# Reading a minibinder's interface with a nicotinamide N-methyltransferase-like protein

The binder covers a surface of exposed strands and neighbouring loops on a nicotinamide N-methyltransferase-like protein from Ptychodera flava. Much of this surface is hydrophobic, with charged residues around its rim.

Target, possibly one domain of the protein: MVRQSIREIIHCDIHKSNPLEPKVYEPFDAIMTSYCVEAACPDKVSFKEAIKNIVNLLKPGGVLLIFTVLDETFYLVGEKRFYCLKVDETFVKTAVVEAGCHIMSAEVKSGDAVDAEDEALADLSGLLFLCAIKQ

Starting binder, 91 residues: PREMAVMRQILIDGPIAIYTLYVEVEDDEEMLEFLEEELPEHADETLEELEEYYRENGIPDEYLEALRRQARRFKEAIKAAYEMYREVVRQ

Co-folded model of the target and the binder:
């Protein structure tokens, strides 16, 4: 039983074919990724590669839960400006499907649902909440 | 730039330092309990520890505020993950 499910915190490099190298794990039952792929990738090609690398660690029939900001190119911390890759709902869905998943649900939170403070500190248009199953 | 990478690492290593969670569970009930109870509690505990660390080490207040925003957004994602996962397993 895995009631204490957070067994270790390690660095993950989604640009590697094994994001968890040098450790090798059996495929996982579920993977949740939140607001990191679009922040870590310099372009759309690398975004698709990162999604494939993540999905490679998922069991067939395993669940992918992905959360992304949409249309964001930067965010501010104080006066410092940080990069974000501009992606939209269609592109993210395409990346997930091309990685070998079937999309079970997708919801966009936009406009009024986005925190006013986030609007002051970034140029996002919304948030994508997506659930998929690896074929 | 190197300076941007360091600042991003600080923000990512916060209460949501787990940007990608790789989960092994025995059954769906364990996954739902993890998302509903364990993960939000872990996020809260980690935020408290990091807030103390930030203050003790003189990290500028704007990074502490960014950390808190990330924690809130991560907890929103956890709630959504719970609902979406529950819907999938009801099928």
């Amino acid at each position: 039983m895995v009631r204490q499910s957070i067994r270790e915190i390690i660095h993950c490099d989604i640009h590697k074919s094994n994001p968890l190298e040098p450790k090798v794990y059996e495929p996982f039952d579920a993977i949740m990724t939140s607001y990191c792929v679009e922040a870590a990738c310099p372009d759309k090609v690398s975004f698709k590669e990162a999604i494939k690398n993540i999905v490679n660690l998922l069991k067939p029939g395993g669940v992918l839960l992905i959360f992304t900001v949409l249309d964001e190119t930067f965010y501010l911390v104080g006066e410092k400006r940080f990069y974000c890759l501009k992606v939209d709902e269609t592109f993210v869905k395409t990346a997930v499907v091309e990685a070998g998943c079937h999309i079970m649900s997708a919801e966009v939170k936009s406009g009024d649902a986005v925190d006013a403070e986030d609007e002051a500190l970034a140029d996002l248009s919304g948030l994508l909440f997506l659930c998929a199953i690896k074929q | 730039p190197r300076e941007m990478a360091v600042m991003r690492q600080i923000l990512i290593d916060g209460p949501i330092a787990i940007y990608t969670l790789y989960v092994e569970v025995e059954d769906d009930e364990e996954m739902l309990e993890f998302l509903e109870e364990e993960l939000p509690e872990h996020a809260d505990e980690t935020l408290e520890e990091l807030e103390e660390y930030y203050r003790e080490n003189g990290i500028p207040d704007e990074y502490l505020e960014a950390l808190r925003r990330q924690a809130r957004r991560f907890k929103e994602a956890i709630k959504a993950a719970y609902e979406m996962y529950r819907e999938v397993v009801r099928q």

All structures and binding outcomes here come from computed models of the complex, not from measurements.

The binder has two strands and two helices. At the start, its second strand pairs with the target backbone between D29 and S34, its first helix meets target R3 to I6, and its second helix crosses target L65, F67 and F129. Every mutation is in the binder, and each mutant is made from and compared with the current lead, initially the starting design.

## The strands and their flanking helices

Q: How does V6I/I16P compare?

A: Predicted binding is about the same. Isoleucine 6, in the first strand, reaches target I10 and L20, where valine had no lasting contact. Loop proline 16 only grazes target Y75 and V77. The added contact brings no evident gain, and the lead stands.

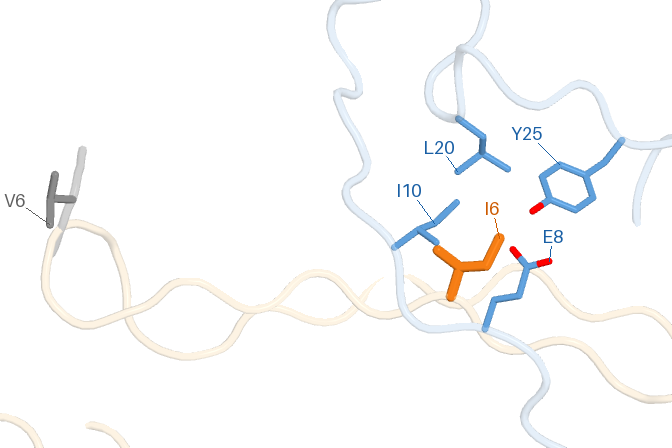
V6I near target I10 and L20, with the old binder overlaid on the new pose: old side chain gray, new one orange, target residues blue. Each close-up shows one of several predicted models, with close polar atoms joined by dashes; only those that persist from model to model count as bonds in the text.

Q: What comes of E3W/L35Q/M84I?

A: This mutant is neither a better nor a poorer predicted binder, and is not kept. Tryptophan 3 finds target A30 and L65, while glutamine 35 gives up a faint contact with target M32. In the second helix, isoleucine 84 keeps target L65, F67 and C131 but loses F129 and L130. The binder moves, and gains and losses may cancel.

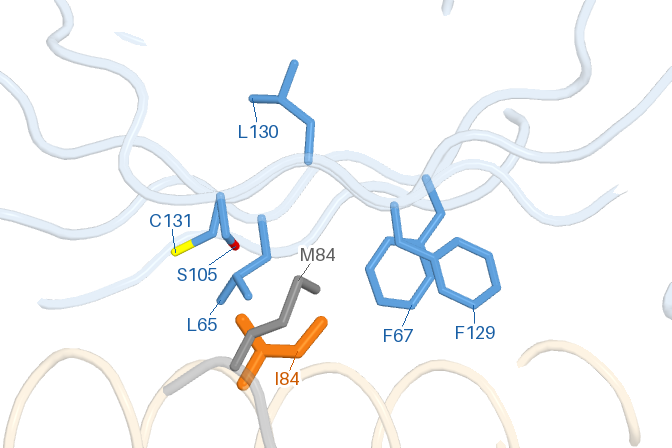
M84I among target L65, F67, F129 and C131.

Q: What does M7W/E24D/Y63H do?

A: It leaves predicted binding roughly unchanged. Neither side chain at position 7 holds the target, and histidine 63 rests on target V77 as tyrosine did. Aspartate 24 sits near the like charge of target D29, without apparent net cost. The lead stays.

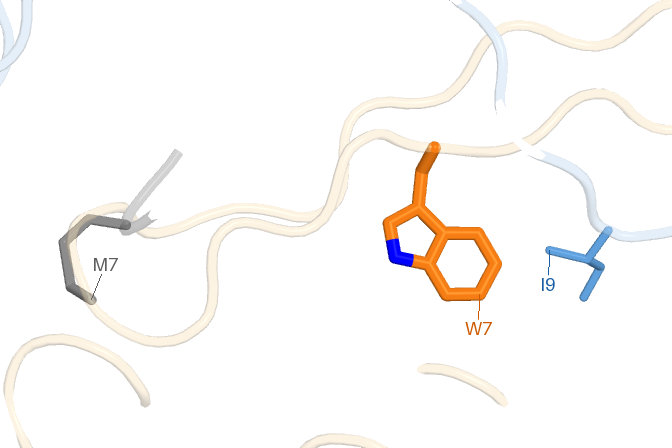
M7W near target I9, with the old binder overlaid on the new pose.

Q: How does T20W/E38W/A81W fare?

A: It is a poorer predicted binder and is dropped. Strand position 20 trades a hydrogen bond with target T33 for a hydrophobic cluster including I10, F28 and L57. Tryptophan 38 loses glutamate's bond to the target S5 backbone, and tryptophan 81 reaches target T33 and S34 but leaves F67. The binder docks differently, perhaps because the original fit cannot hold so much bulk.

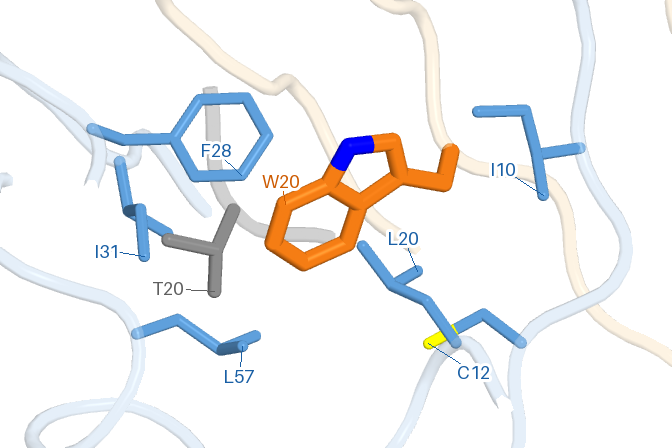
T20W among target I10, F28 and L57, with the old binder overlaid on the new pose.

Q: What is the effect of E38D/A77Y?

A: The result is a better predicted binder, which becomes the current lead. Aspartate 38, in the first helix, lies against target R3 instead of Q4 and S5, a suitable partner for an acid. Tyrosine 77, in the second helix, extends alanine's contact with target F67 to S34 and F129.

The strands also change partners. The binder's second strand releases target T33 and S34, and its first strand now pairs with the backbone at target D29. This rearrangement may matter more than either side chain.

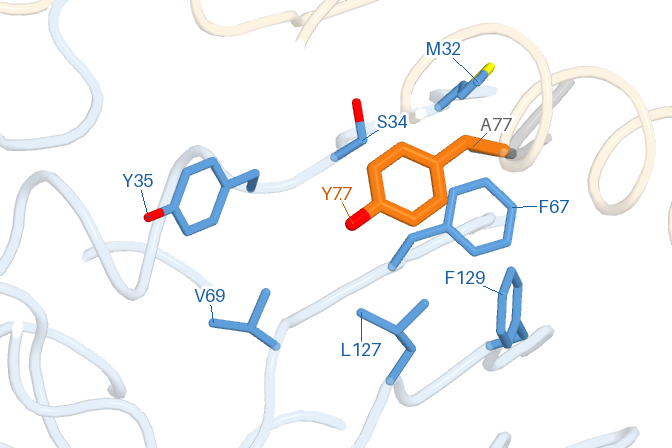
A77Y beside target S34, F67 and F129.

## The strand pairing and the connecting loop

Q: Where does V6I/I16P/D38E stand?

A: It is a far poorer predicted binder, so the lead stays. Isoleucine 6 brushes target R7, E8 and I10 rather than M32, proline 16 finds no partner, and glutamate 38 leaves target R3. The first strand loses target D29 and the starting pairing returns, which plausibly explains the fall.

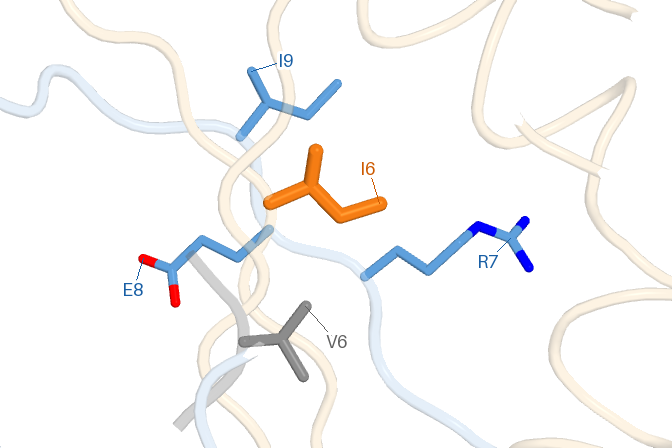
V6I near target R7 and E8, with the old binder overlaid on the new pose.

Q: What happens with M4I/Q9N/I12P?

A: Predicted binding hardly changes, and the mutant is set aside. Isoleucine 4 touches target A30 as methionine did. Asparagine 9 preserves glutamine's hydrogen bond to the target Y35 backbone and also meets C36. Loop position 12 has no regular partner before or after.

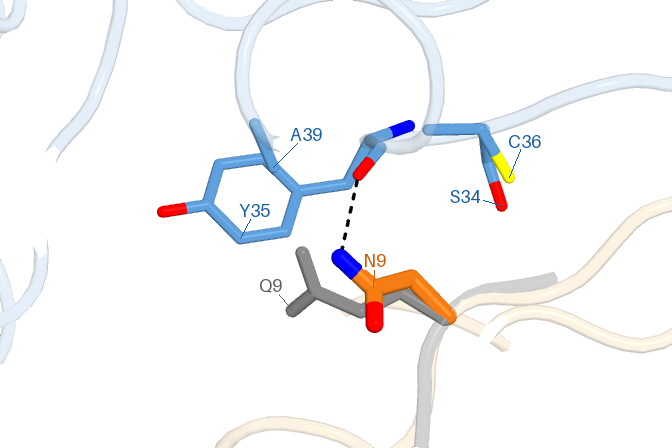
Q9N beside target Y35 and C36.

Q: How does E3T/I18W/Y19M turn out?

A: It is a comparable predicted binder and does not replace the lead. Threonine 3 keeps the backbone bonds to target D29 and A30, which need no particular side chain. Tryptophan 18 gives up target C12 and I14, keeps C36 and gains A40. Methionine 19 covers target I9 as tyrosine did.

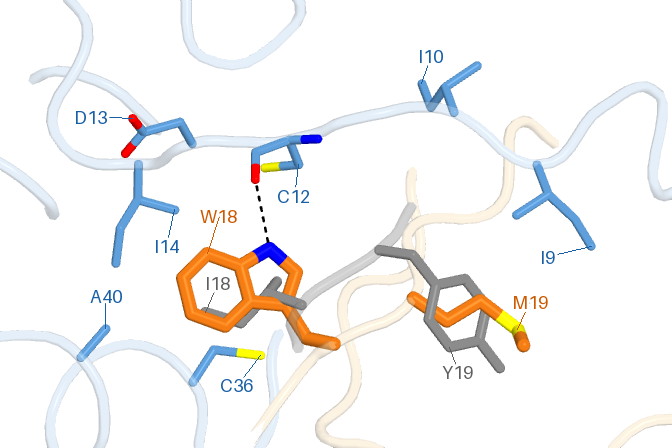
I18W and Y19M near target I9, C36 and A40.

Q: What follows from V25T/H42M?

A: A much poorer predicted binder results, and it is discarded. Second-strand position 25, previously skimming target S5, now makes a backbone hydrogen bond to target D29, displacing the first strand there. Methionine 42 still meets target I6, so the changed pairing is the likelier cause.

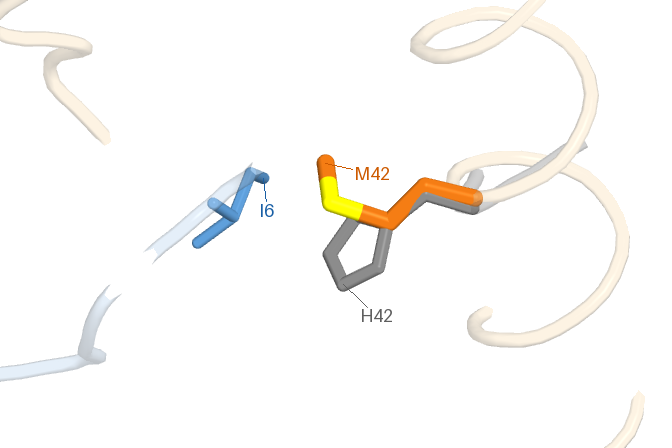
H42M beside target I6.

Q: How does A5N/I18V/A80Y compare?

A: This mutant is a far poorer predicted binder and is not kept. Alanine 5 lay against target F28 and paired with A30 and M32, whereas asparagine ends up by R7. Valine 18 loses the backbone bond to target C12, and tyrosine 80 exchanges target F67 for K109. A polar group may suit the F28 site badly, but no single mutation can be blamed.

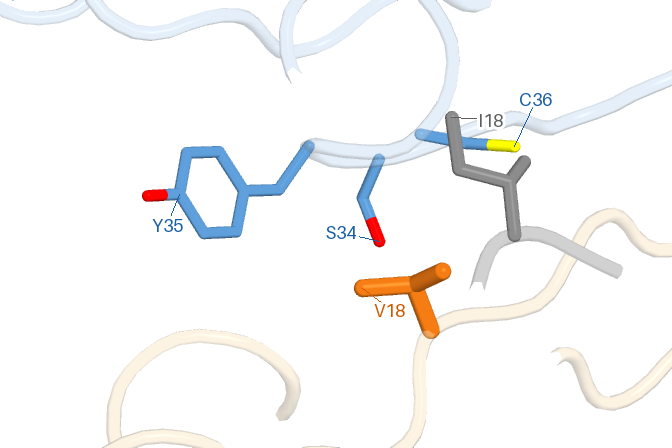
I18V near target Y35 and C36, with the old binder overlaid on the new pose.

Q: What does A5V/E24I/F74L do?

A: Predicted binding stays level, as does the choice of lead. Nonpolar valine 5 retains alanine's contacts. Isoleucine 24 keeps the backbone bond to target S5 and replaces a salt bridge to R7 with simple packing, suggesting that the bridge is dispensable. Leucine 74 has only a light hold on target M32, where phenylalanine sat firmly.

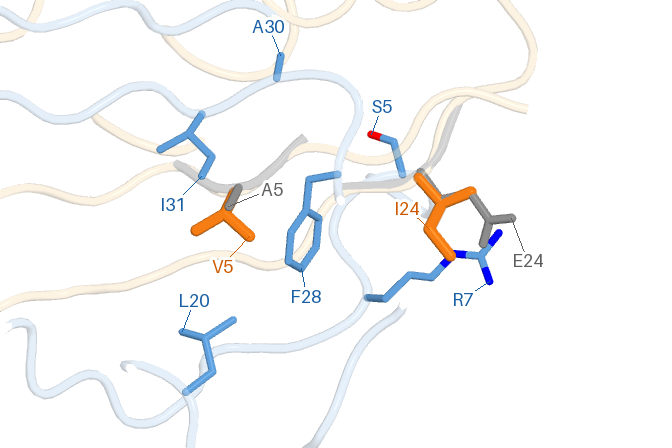
A5V and E24I near target S5, R7, F28 and A30.

Q: How does I12P/I16P/Y77A fare?

A: It is a better predicted binder and becomes the current lead. Neither loop isoleucine engaged the target, but the backbone of proline 12 now bonds to target Y75, and proline 16 rests on A40. Binder D13 joins target V77 and F82. Alanine 77 keeps only target F67, so the tyrosine is evidently not essential. Each proline appeared earlier without a gain; together they may stiffen the loop usefully, though their effect cannot be separated from Y77A.

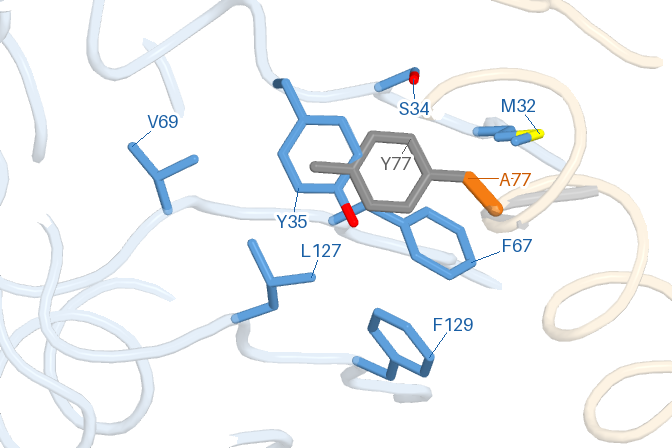
Y77A near target S34, F67 and F129.

## The helices and the strand ends

Q: What is the outcome of M4I/D38E?

A: Predicted binding is much the same, and the lead stands. Position 4 still touches target A30. Glutamate 38 exchanges the salt bridge to target R3 for hydrogen bonds to S5 and I6. With the strand pairing intact, either acid seems to serve, so the earlier fall with D38E depended on its context.

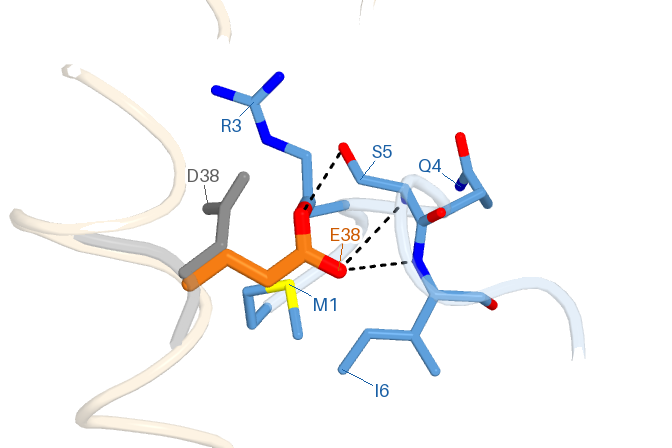
D38E beside target R3, S5 and I6.

Q: What comes of M7Q/Y22F/E24D?

A: It is a poorer predicted binder and is dropped. Methionine 7 nestled among target C12, I31, T33 and I54, while polar glutamine merely grazes C36. Position 22 loses its backbone bonds to target R7 and E8, and aspartate 24 leaves target S5 and R7 for a spot near acidic D29. Both strands slip from their partners, the probable cause.

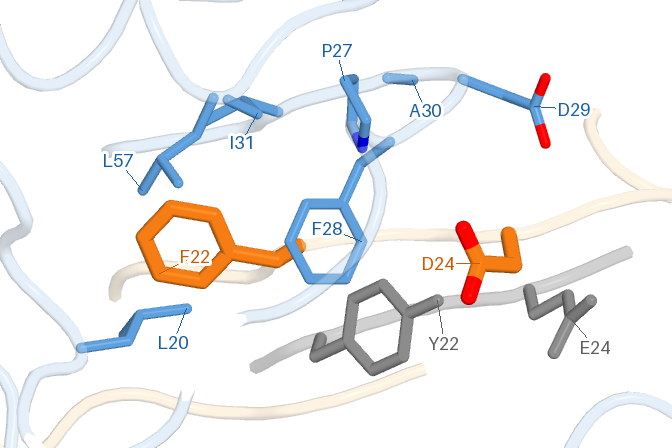
Y22F and E24D near target F28, D29 and I31, with the old binder overlaid on the new pose.

Q: How does E30S/A81L/M84V compare?

A: The lead stays, because this is a poorer predicted binder. Position 30 is clear of the target either way. Leucine 81 keeps target M32 but swaps F67 for L65, and valine 84 retains only target C131 from methionine's broad patch. Thinner coverage of this hydrophobic face is a likely explanation.

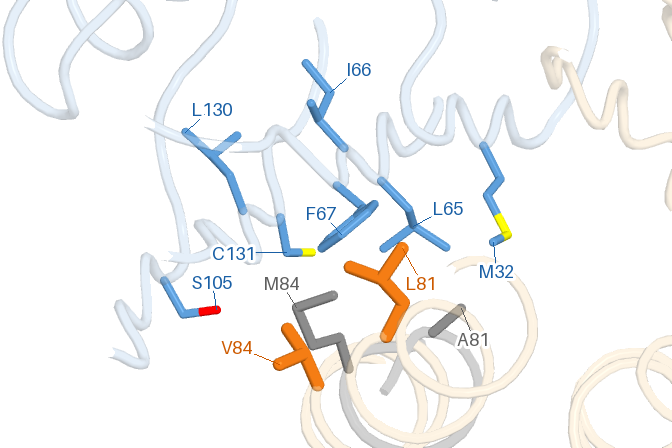
A81L and M84V near target M32, L65, F67 and C131.

Q: What does E24D/Y63H/I78A do?

A: It makes a far poorer predicted binder and is not kept. Histidine 63 still meets target V77, and position 78 remains marginal against target M32. Aspartate 24 again lands near target D29 as the starting pairing returns. E24D and Y63H were tolerated together when the lead had that pairing already, so its return probably matters more than charge repulsion alone.

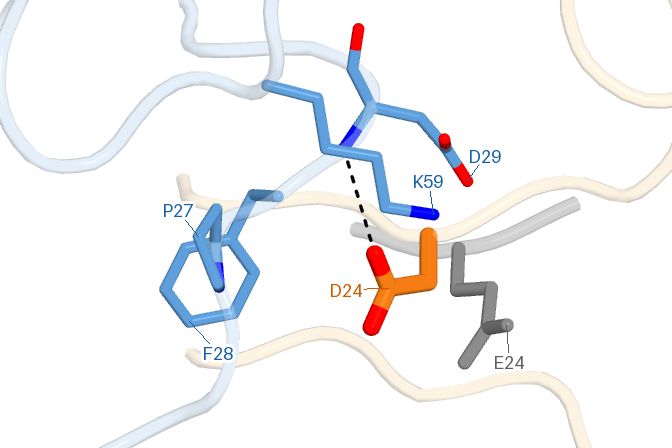
E24D near target F28 and D29, with the old binder overlaid on the new pose.

## The whole interface

The best design carries I12P/I16P/E38D. It is a far better predicted binder than the start, with a confidently modelled interface.

Final binder: PREMAVMRQILPDGPPAIYTLYVEVEDDEEMLEFLEEDLPEHADETLEELEEYYRENGIPDEYLEALRRQARRFKEAIKAAYEMYREVVRQ

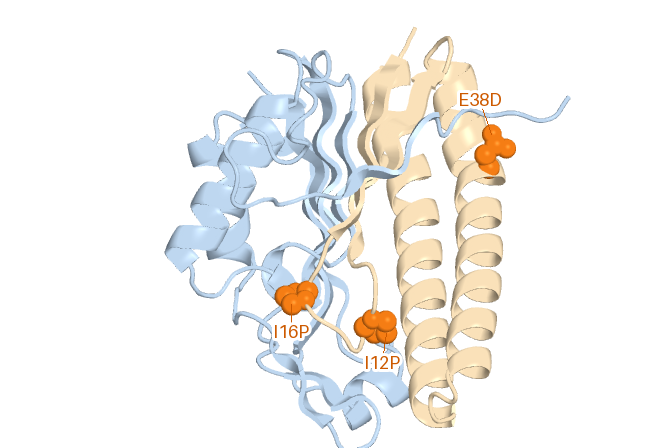
The final complex, with the target pale blue, the binder pale orange and side chains that differ from the start as orange spheres.

The predictions favor two backbone pairings: the binder's first strand along target D29 to S34, and its second along target S5 to C12. Nonpolar side chains suit binder position 5 (alanine or valine, against target F28) and position 7 (methionine, against target I31 and I54). Prolines at binder 12 and 16 accompany added loop contacts with target Y75 and A40.

On the helices, the favored design has an acid at binder 38, alanines at 77, 80 and 81 against target F67, and a sizeable hydrophobic residue at 84. Binder R69, R72 and R73 pair with target E117 and D118, though no mutant tests them.

The models argue against bulk at binder 80 or 81, valine at 84, polar residues at 5 or 7, and aspartate at 24, although each was tried only alongside other mutations. Above all, they disfavor changes that pull the binder's first strand away from target D29.